# Nanobody substitutions against a PadR family transcriptional regulator

The target is a PadR family transcriptional regulator from Candidatus Bathyarchaeota archaeon.

Target sequence: MKPELKPTVQERSLKAFLDLAILCALTDHPMTGYEINRLFLKKHRIFIGPSTIYSKLTSMERKGWIECIRNKAGRVYGLTEKGRKIAAKMADITREIQGFIRIMLKCRD

Starting nanobody, numbered sequentially along the chain: DVQLVESGGGLVQAGGSLGLSCAASGTFITNADMGWYRQAPGKQREMVATSLYDGTLNYADSAKGRFTISRDNAKNTVYLQMNSLKPEDTAVYYCNYGFEFRGRIYPNYWGQGTQVTVSS

Structure prediction before any mutation:
């Protein structure tokens, strides 16, 4: 993979799987959207806009994957039991994603 | 990753005072439940004082009136001021970071501890 394509692929991948990445982050401890964004910046050098993070958190809350456990200085999200079960299957989910991406991006010679 | 680093322990004479600090990194303590615990040789780790996210403070009976827990969210640090120290306060003191919601206890983090020794 050429160096100039690598940052674009990482950023697009993080955005495409943002809900799964957020689930993984929350297995460590509950976080605000701000803390999640700082984690992505520190670990991956990728900035996700605040509105994108909060929109995804709202969607995940509606699906019952996460819940707001504190709201004193911003909304703190933690995994629900459903969210923990999805996170526990992340290795299988990753294999399915990798398999589909290989098929989807297979070009003719 | 959450890290907690305690400091301020040492040797002090009975009746003296000592201030402990716990600096947190990798998170913000503002919305967390923070606490000080201690473990004396041959004993179980016990709560000394807690500062809950909503401002609620709790103290063990042995600490009431002598110890004060406080926090500085801007410095991401929690403190334990210990006055009128007794030999019975000799222990390793640990900082704790955690969350509890509707009976669920999320993963807790502990510092490495700081030794407090009170001589007679």
């Amino acid at each position: 993979m050429k160096p100039e394509l690598k940052p674009t692929v990482q950023e697009r991948s993080l955005k495409a799987f943002l809900d799964l990445a957020i689930l993984c982050a929350l297995t460590d401890h509950p976080m605000t959207g701000y803390e999640i964004n700082r984690l992505f910046l520190k670990k991956h050098r990728i900035f996700i806009g605040p509105s994108t993070i909060y929109s995804k958190l709202t969607s995940m809350e509606r699906k019952g994957w996460i819940e707001c456990i504190r709201n004193k200085a911003g909304r703190v999200y933690g995994l629900t039991e459903k969210g923990r079960k999805i996170a526990a299957k992340m290795a299988d989910i990753t294999r399915e994603i990798q398999g589909f991406i290989r098929i989807m991006l297979k070009c003719r010679d | 990753d959450v890290q907690l680093v305690e400091s301020g322990g040492g040797l002090v004479q009975a009746g003296g005072s000592l201030g402990l600090s716990c600096a947190a990194s990798g998170t913000f303590i503002t919305n967390a439940d923070m606490g000080w615990y201690r473990q004396a040789p041959g004993k179980q780790r016990e709560m000394v004082a807690t500062s809950l996210y909503d401002g609620t403070l709790n103290y063990a009976d042995s600490a009431k009136g002598r110890f004060t827990i406080s926090r500085d969210n801007a410095k991401n640090t929690v403190y334990l001021q210990m006055n009128s120290l007794k030999p019975e306060d000799t222990a390793v003191y640990y900082c704790n970071y955690g969350f509890e919601f509707r009976g669920r206890i999320y993963p807790n983090y502990w510092g490495q501890g700081t030794q407090v020794t009170v001589s007679s």

All structures and binding effects here are model predictions, and experiments might show something different.

## P107A and Y109L

With P107A and Y109L together in CDR3, the modelled interface improves. Binder P107 only grazes target T27 and D28, whereas alanine rests against target H29. Leucine at 109 gives up the tyrosine's hydrogen bond to the target D28 backbone and finds no lasting contact. Nearby, binder F99 gains contact with target V76, while binder F101 loses target E67 and binder Y106 loses its hydrogen bond to the target L79 backbone.

Removing proline may let the loop settle differently, but neither substitution can be credited separately. This variant becomes the incumbent, the best design so far and the basis for the next substitution.

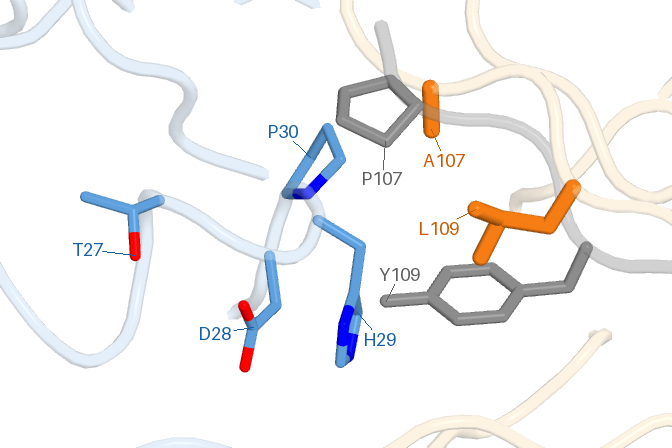
P107A and Y109L near target T27, D28, H29 and P30, with old side chains in gray, new ones in orange and target residues in blue. Here and below, any dashes link polar atoms that lie close in one sampled model; only those that persist from model to model count as bonds in the text.

## F101W

F101W in CDR3 ranks far lower than the incumbent. The phenylalanine lies against I69 on a target strand, and with tryptophan the complex can no longer be modelled reliably. The larger ring may be hard to accommodate in this version of the loop, though there is no dependable structure to confirm that. F101 stays.

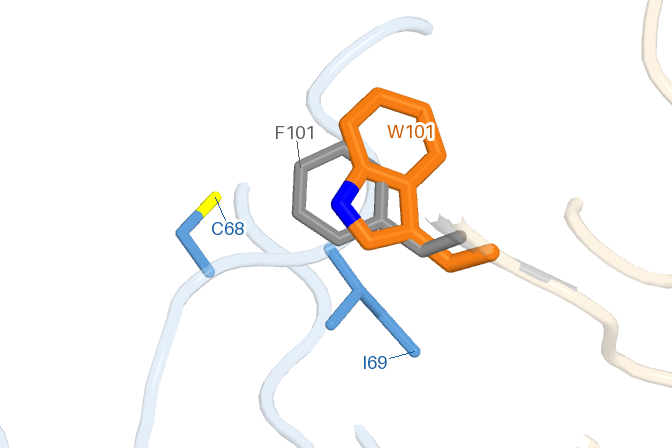
F101W beside target C68 and I69.

## G26L

The predicted effect of G26L in CDR1 is negative. Glycine skims target H29, while leucine skims target K42 instead, so the added hydrophobic bulk finds little to bury against. Such faint contacts do not explain the decline, although CDR1 may depend on glycine's backbone freedom. The incumbent keeps G26.

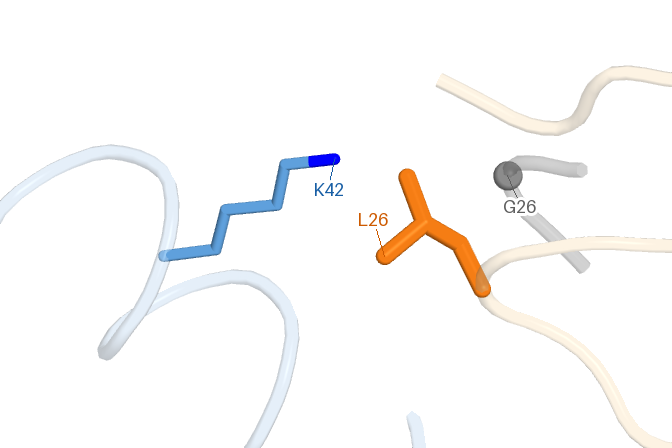
G26L with target K42.

## F99I, F101R and R104N

Combining F99I, F101R and R104N in CDR3 is predicted to weaken binding greatly. In the incumbent, binder F99 sits against target P30, I69, R70 and V76, and binder F101 also covers I69. Binder R104 forms salt bridges with target E67 and E81, despite lying against the like-charged target R84.

The variant has no trustworthy binding mode. Stripping aromatic rings from a largely hydrophobic patch and removing the salt bridges could both contribute, but their shares cannot be separated. None of these substitutions is kept.

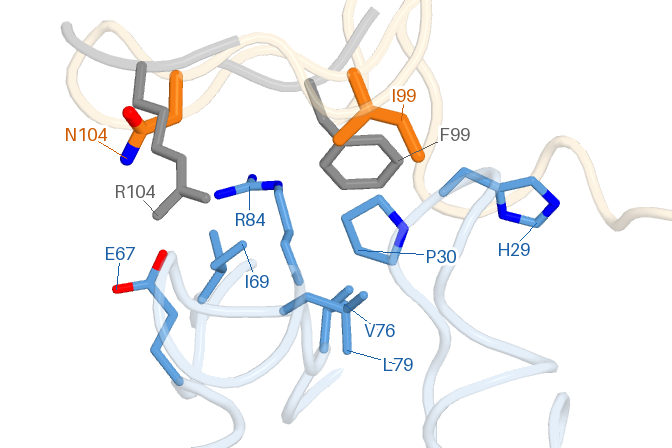
F99I and R104N amid target P30, E67, I69, V76 and R84.

## A107L

The modelled interface deteriorates with A107L in CDR3. Alanine touches target H29, whereas leucine reaches target P30. Elsewhere, binder T27 loses target H29 and binder F28 loses target R38, while binder N31 gains contact with target R70 and A73, and binder F101 with target E67. These scattered changes suggest that the larger side chain shifts how the nanobody sits. A107 remains.

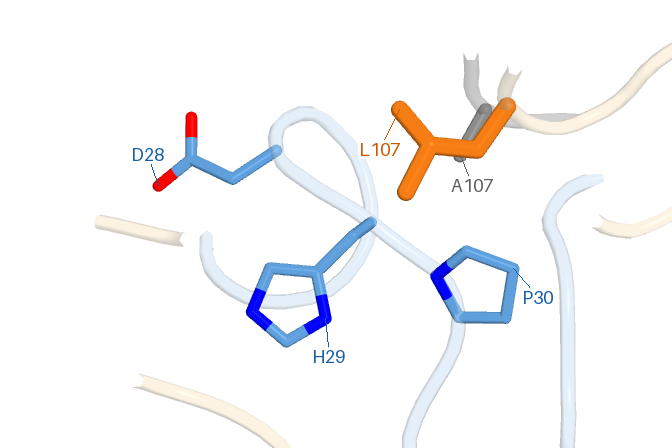
A107L next to target D28, H29 and P30.

## F99Y

F99Y in CDR3 ranks higher than the incumbent. Tyrosine meets the same target residues as phenylalanine: P30, I69, R70 and V76. The only other change is that binder T27 loses contact with target H29, so the contacts do not account for the gain. One possibility is that the ring preserves the hydrophobic fit while the hydroxyl suits the polar surroundings of R70. Y99 is carried forward in the new incumbent.

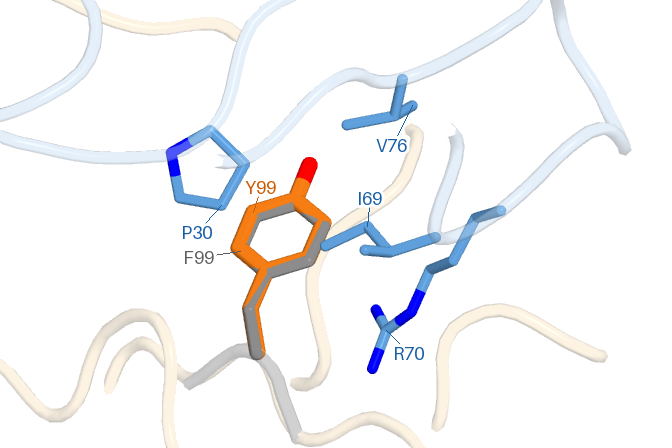
F99Y among target P30, I69, R70 and V76.

## Y53D and A107G

Pairing Y53D in CDR2 with A107G in CDR3 has a strongly negative predicted effect. Binder Y53 lies along target R70 and K72, whose long side chains offer a good surface for an aromatic ring. Aspartate keeps contact with R70, adds a salt bridge to it and makes a backbone hydrogen bond to K72, but no longer lies along that lysine. Binder N31 also gains contact with R70.

At 107, both alanine and glycine only brush the target loop around H29, and binder G26 loses its backbone hydrogen bond to H29. The lost ring or a more flexible CDR3 could be responsible. Either way, a new salt bridge is not enough, and both substitutions are dropped.

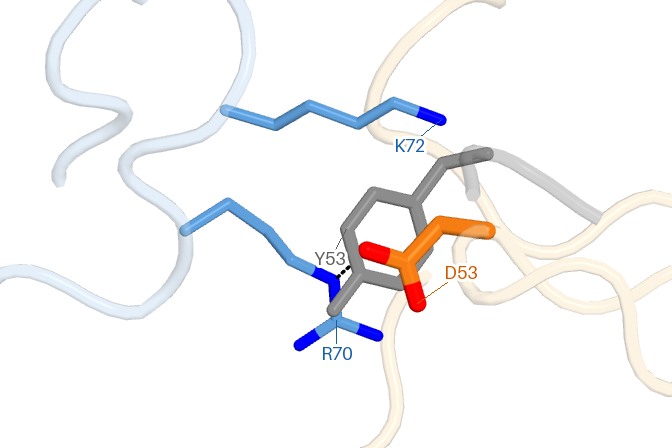
Y53D facing target R70 and K72.

## F101V

F101V is predicted to weaken binding. Valine still touches target I69 and adds target R70, and binder A107 regains firmer contact with target H29. However, neighboring binder E100 loses its backbone hydrogen bond to R70. A short, branched side chain may cover I69 less well than a ring and disturb the adjacent backbone. The incumbent retains F101.

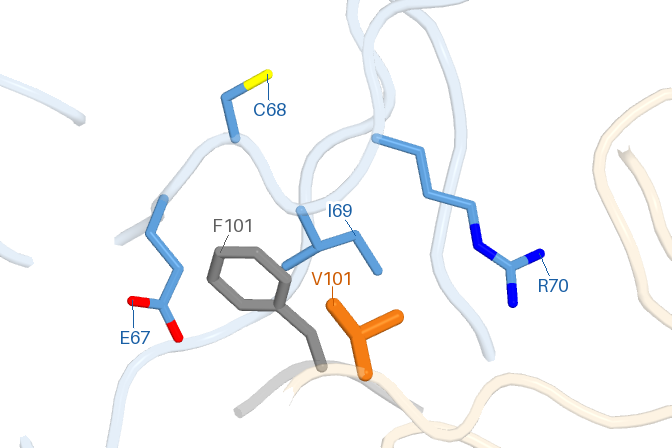
F101V alongside target E67, C68, I69 and R70.

## F28W, Y99A and E100Y

The variant carrying F28W in CDR1 with Y99A and E100Y in CDR3 ranks much lower. Before the change, binder F28 rests on target Y34, E35 and R38 and makes a backbone hydrogen bond to E35. Binder Y99 covers the patch around target I69, and the backbone of binder E100 bonds to target R70.

Afterwards, the nanobody cannot be placed with confidence. Losing the ring at 99 is a plausible cause, but the new bulk at 28 or 100 may also matter. The incumbent is unchanged.

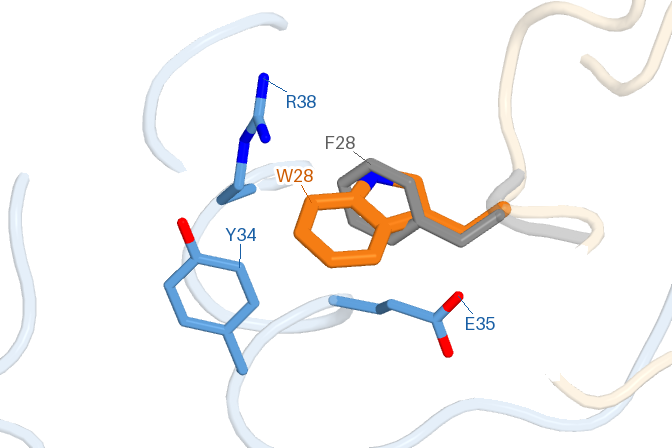
F28W near target Y34, E35 and R38.

## Y53N

On its own, Y53N in CDR2 makes the modelled interface deteriorate. Asparagine stays against target R70 and hydrogen-bonds to it, but loses the tyrosine's contact with target K72. As with aspartate, a short polar side chain gains a specific interaction and gives up breadth. This suggests that spanning both basic residues is worth more than bonding to R70. Y53 is kept.

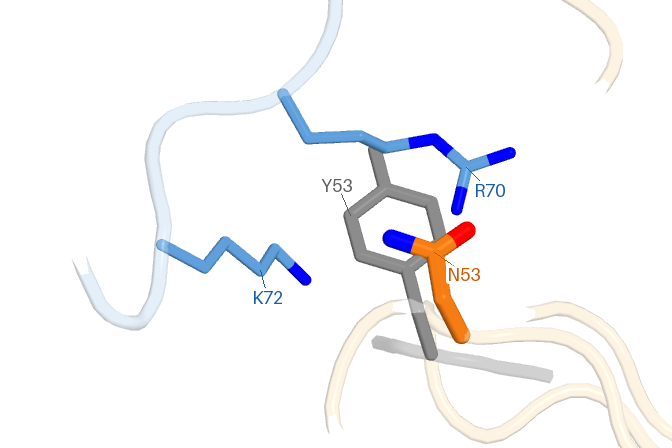
Y53N with target R70 and K72.

## Y99V, Y106G and A107L

A large weakening of binding is predicted for Y99V, Y106G and A107L together in CDR3. Binder Y106 ordinarily lies against target P30, I69 and G78 and hydrogen-bonds to target E67, sharing P30 and I69 with binder Y99. The variant removes both rings and yields no reliable complex. Uncovering that shared patch probably matters, although A107L is already unfavorable alone in an earlier incumbent. All three substitutions are discarded.

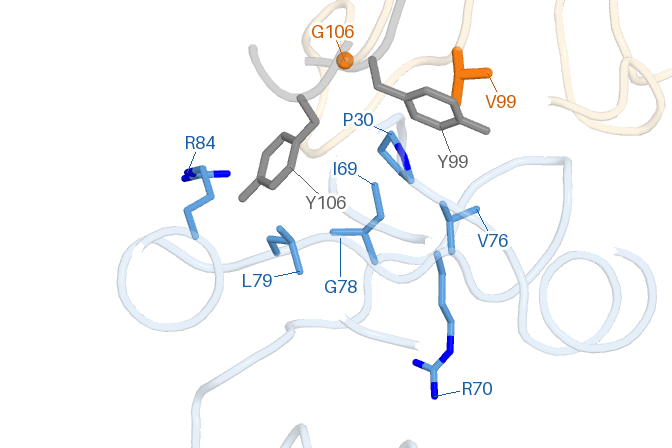
Y106G and Y99V over target P30, I69, R70, V76 and G78.

## G98R

G98R in CDR3 leaves the ranking essentially unchanged. Glycine and arginine both make only marginal contact with target R70. The long, charged side chain apparently stays clear of the interface, which would explain why it neither helps nor noticeably repels. The incumbent keeps G98.

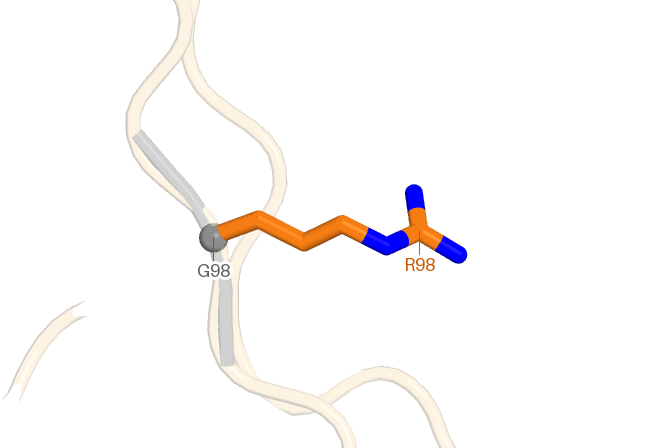
G98R, with no target residue close enough to be drawn.

## Y99D

The modelled interface deteriorates sharply with Y99D. The tyrosine's contacts with target P30, I69, R70 and V76 give way to an uncertain binding mode. Although R70 might seem to invite an acid, the rest of this patch is hydrophobic, and aspartate would cover little of it while being costly to bury. This single substitution supports the importance of position 99, and Y99 stays.

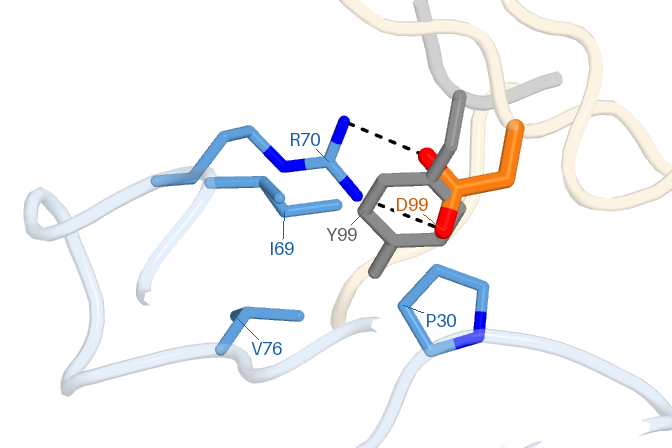
Y99D against target P30, I69, R70 and V76.

## F28Y

The predicted effect of F28Y in CDR1 is neutral. Tyrosine keeps contact with target E35 on a helix, but loses the phenylalanine's contacts with target Y34 and R38 and its backbone hydrogen bond to E35. Binder G26 also loses its backbone hydrogen bond to target H29. These losses cost little, suggesting that this edge of the interface is forgiving. The substitution is not adopted here.

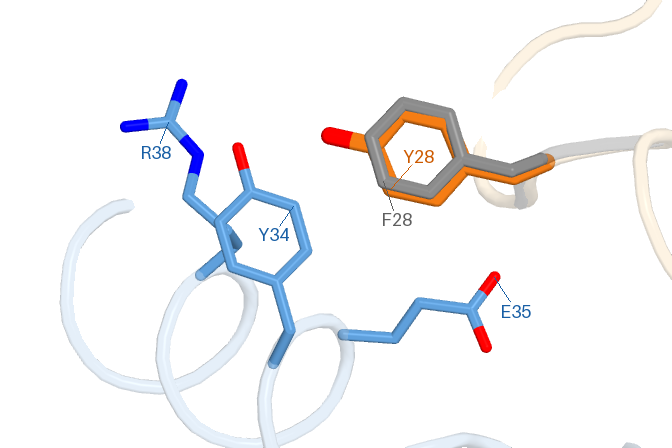
F28Y beside target Y34, E35 and R38.

## F101W with Y99 in place

In the current incumbent, F101W ranks about the same as phenylalanine. Tryptophan keeps contact with target I69, hydrogen-bonds to its backbone and extends to target E67, which binder Y106 now also lies against. The extra contacts bring no clear benefit, so F101 stays.

The earlier F101W variant, which ranks far lower than its own incumbent, differs only in having F99. Tolerance for tryptophan may therefore depend on that nearby residue, or the contrast may reflect variability in the predictions.

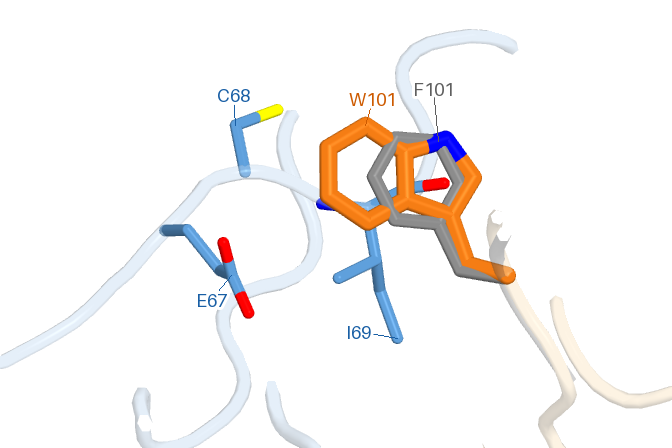
F101W with target E67, C68 and I69.

## A32V and Y106F

A32V in CDR1 combined with Y106F in CDR3 is predicted to weaken binding. Position 32 only grazes target R70 with either side chain. Phenylalanine at 106 keeps target P30, I69 and G78 and touches target E67, but lacks the hydroxyl to hydrogen-bond to it. Binder G26 also loses its backbone bond to target H29. The missing hydroxyl is a reasonable suspect, although valine could be disturbing CDR1. Neither is retained.

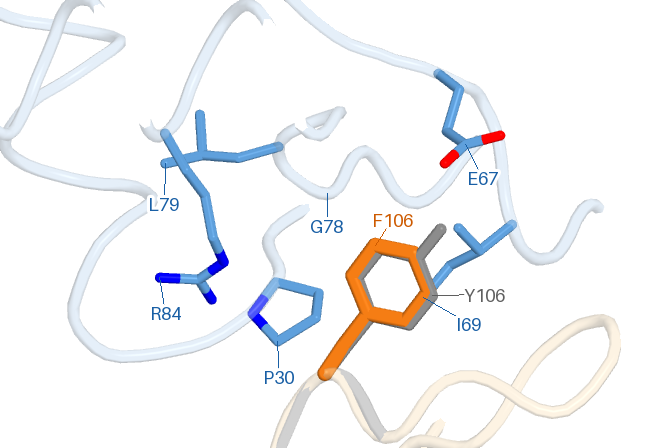
Y106F among target P30, E67, I69 and G78.

## F28Y, G98R and L109Y

With F28Y in CDR1 and G98R and L109Y in CDR3, the modelled interface improves. Binder Y28 again touches only target E35, and binder R98 remains at the fringe of target R70. Restoring Y109 replaces a leucine that has no stable contact and recovers the hydrogen bond to the target D28 backbone. Next door, target H29 gains contact with binder Y97 and T27, including a hydrogen bond from T27, while binder N31 loses its bond to the target A73 backbone.

Because F28Y and G98R are each neutral alone, L109Y is the likeliest contributor, but it is not tested separately and the substitutions may cooperate. All three enter the incumbent.

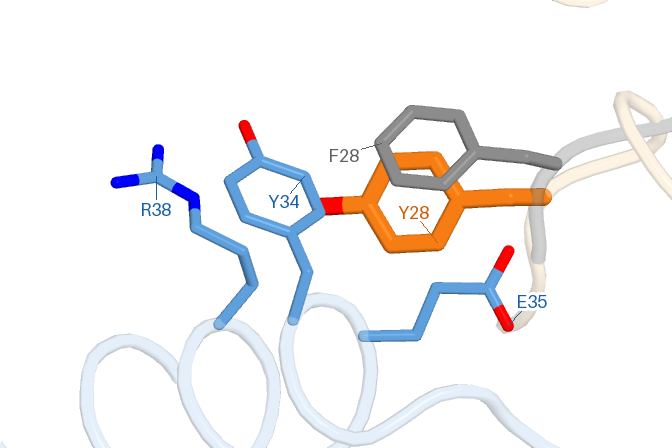
F28Y next to target Y34, E35 and R38.

## The resulting design

This last incumbent is the best design overall. It differs from the start by F28Y, G98R, F99Y and P107A, ranks far higher, and has a confidently predicted interface.

Final sequence: DVQLVESGGGLVQAGGSLGLSCAASGTYITNADMGWYRQAPGKQREMVATSLYDGTLNYADSAKGRFTISRDNAKNTVYLQMNSLKPEDTAVYYCNYRYEFRGRIYANYWGQGTQVTVSS

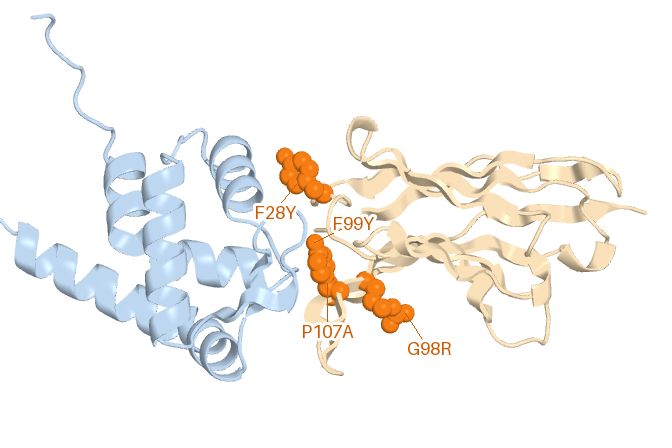
The whole final complex, with the target in pale blue, the binder in pale orange and side chains that differ from the start as orange spheres.

## What this target wants from a binder

The predictions favor aromatic CDR3 side chains over the target patch formed by P30, I69, V76 and G78. Binder position 99 does best with tyrosine, and 101 with phenylalanine, with tryptophan tolerated only alongside Y99. Tyrosine at 106 both covers the patch and hydrogen-bonds to target E67, and binder R104 adds a salt bridge to E67, though neither position is varied alone.

Target R70 pairs with binder D33 and the N31 backbone, while binder Y53 spans R70 and K72. Around target D28 and H29, the favored arrangement has small residues at binder 26 and 107, T27 and Y97 against the histidine, and Y109 bonding to the D28 backbone. Binder position 28 accepts phenylalanine or tyrosine, and 98 accepts glycine or arginine.

The predictions argue against leucine at 26 or 107, valine at 101, aspartate at 99 and short polar residues at 53. Above all, they favor keeping the aromatic rings at 53 and 99 over trading them for a possible hydrogen bond or salt bridge to target R70.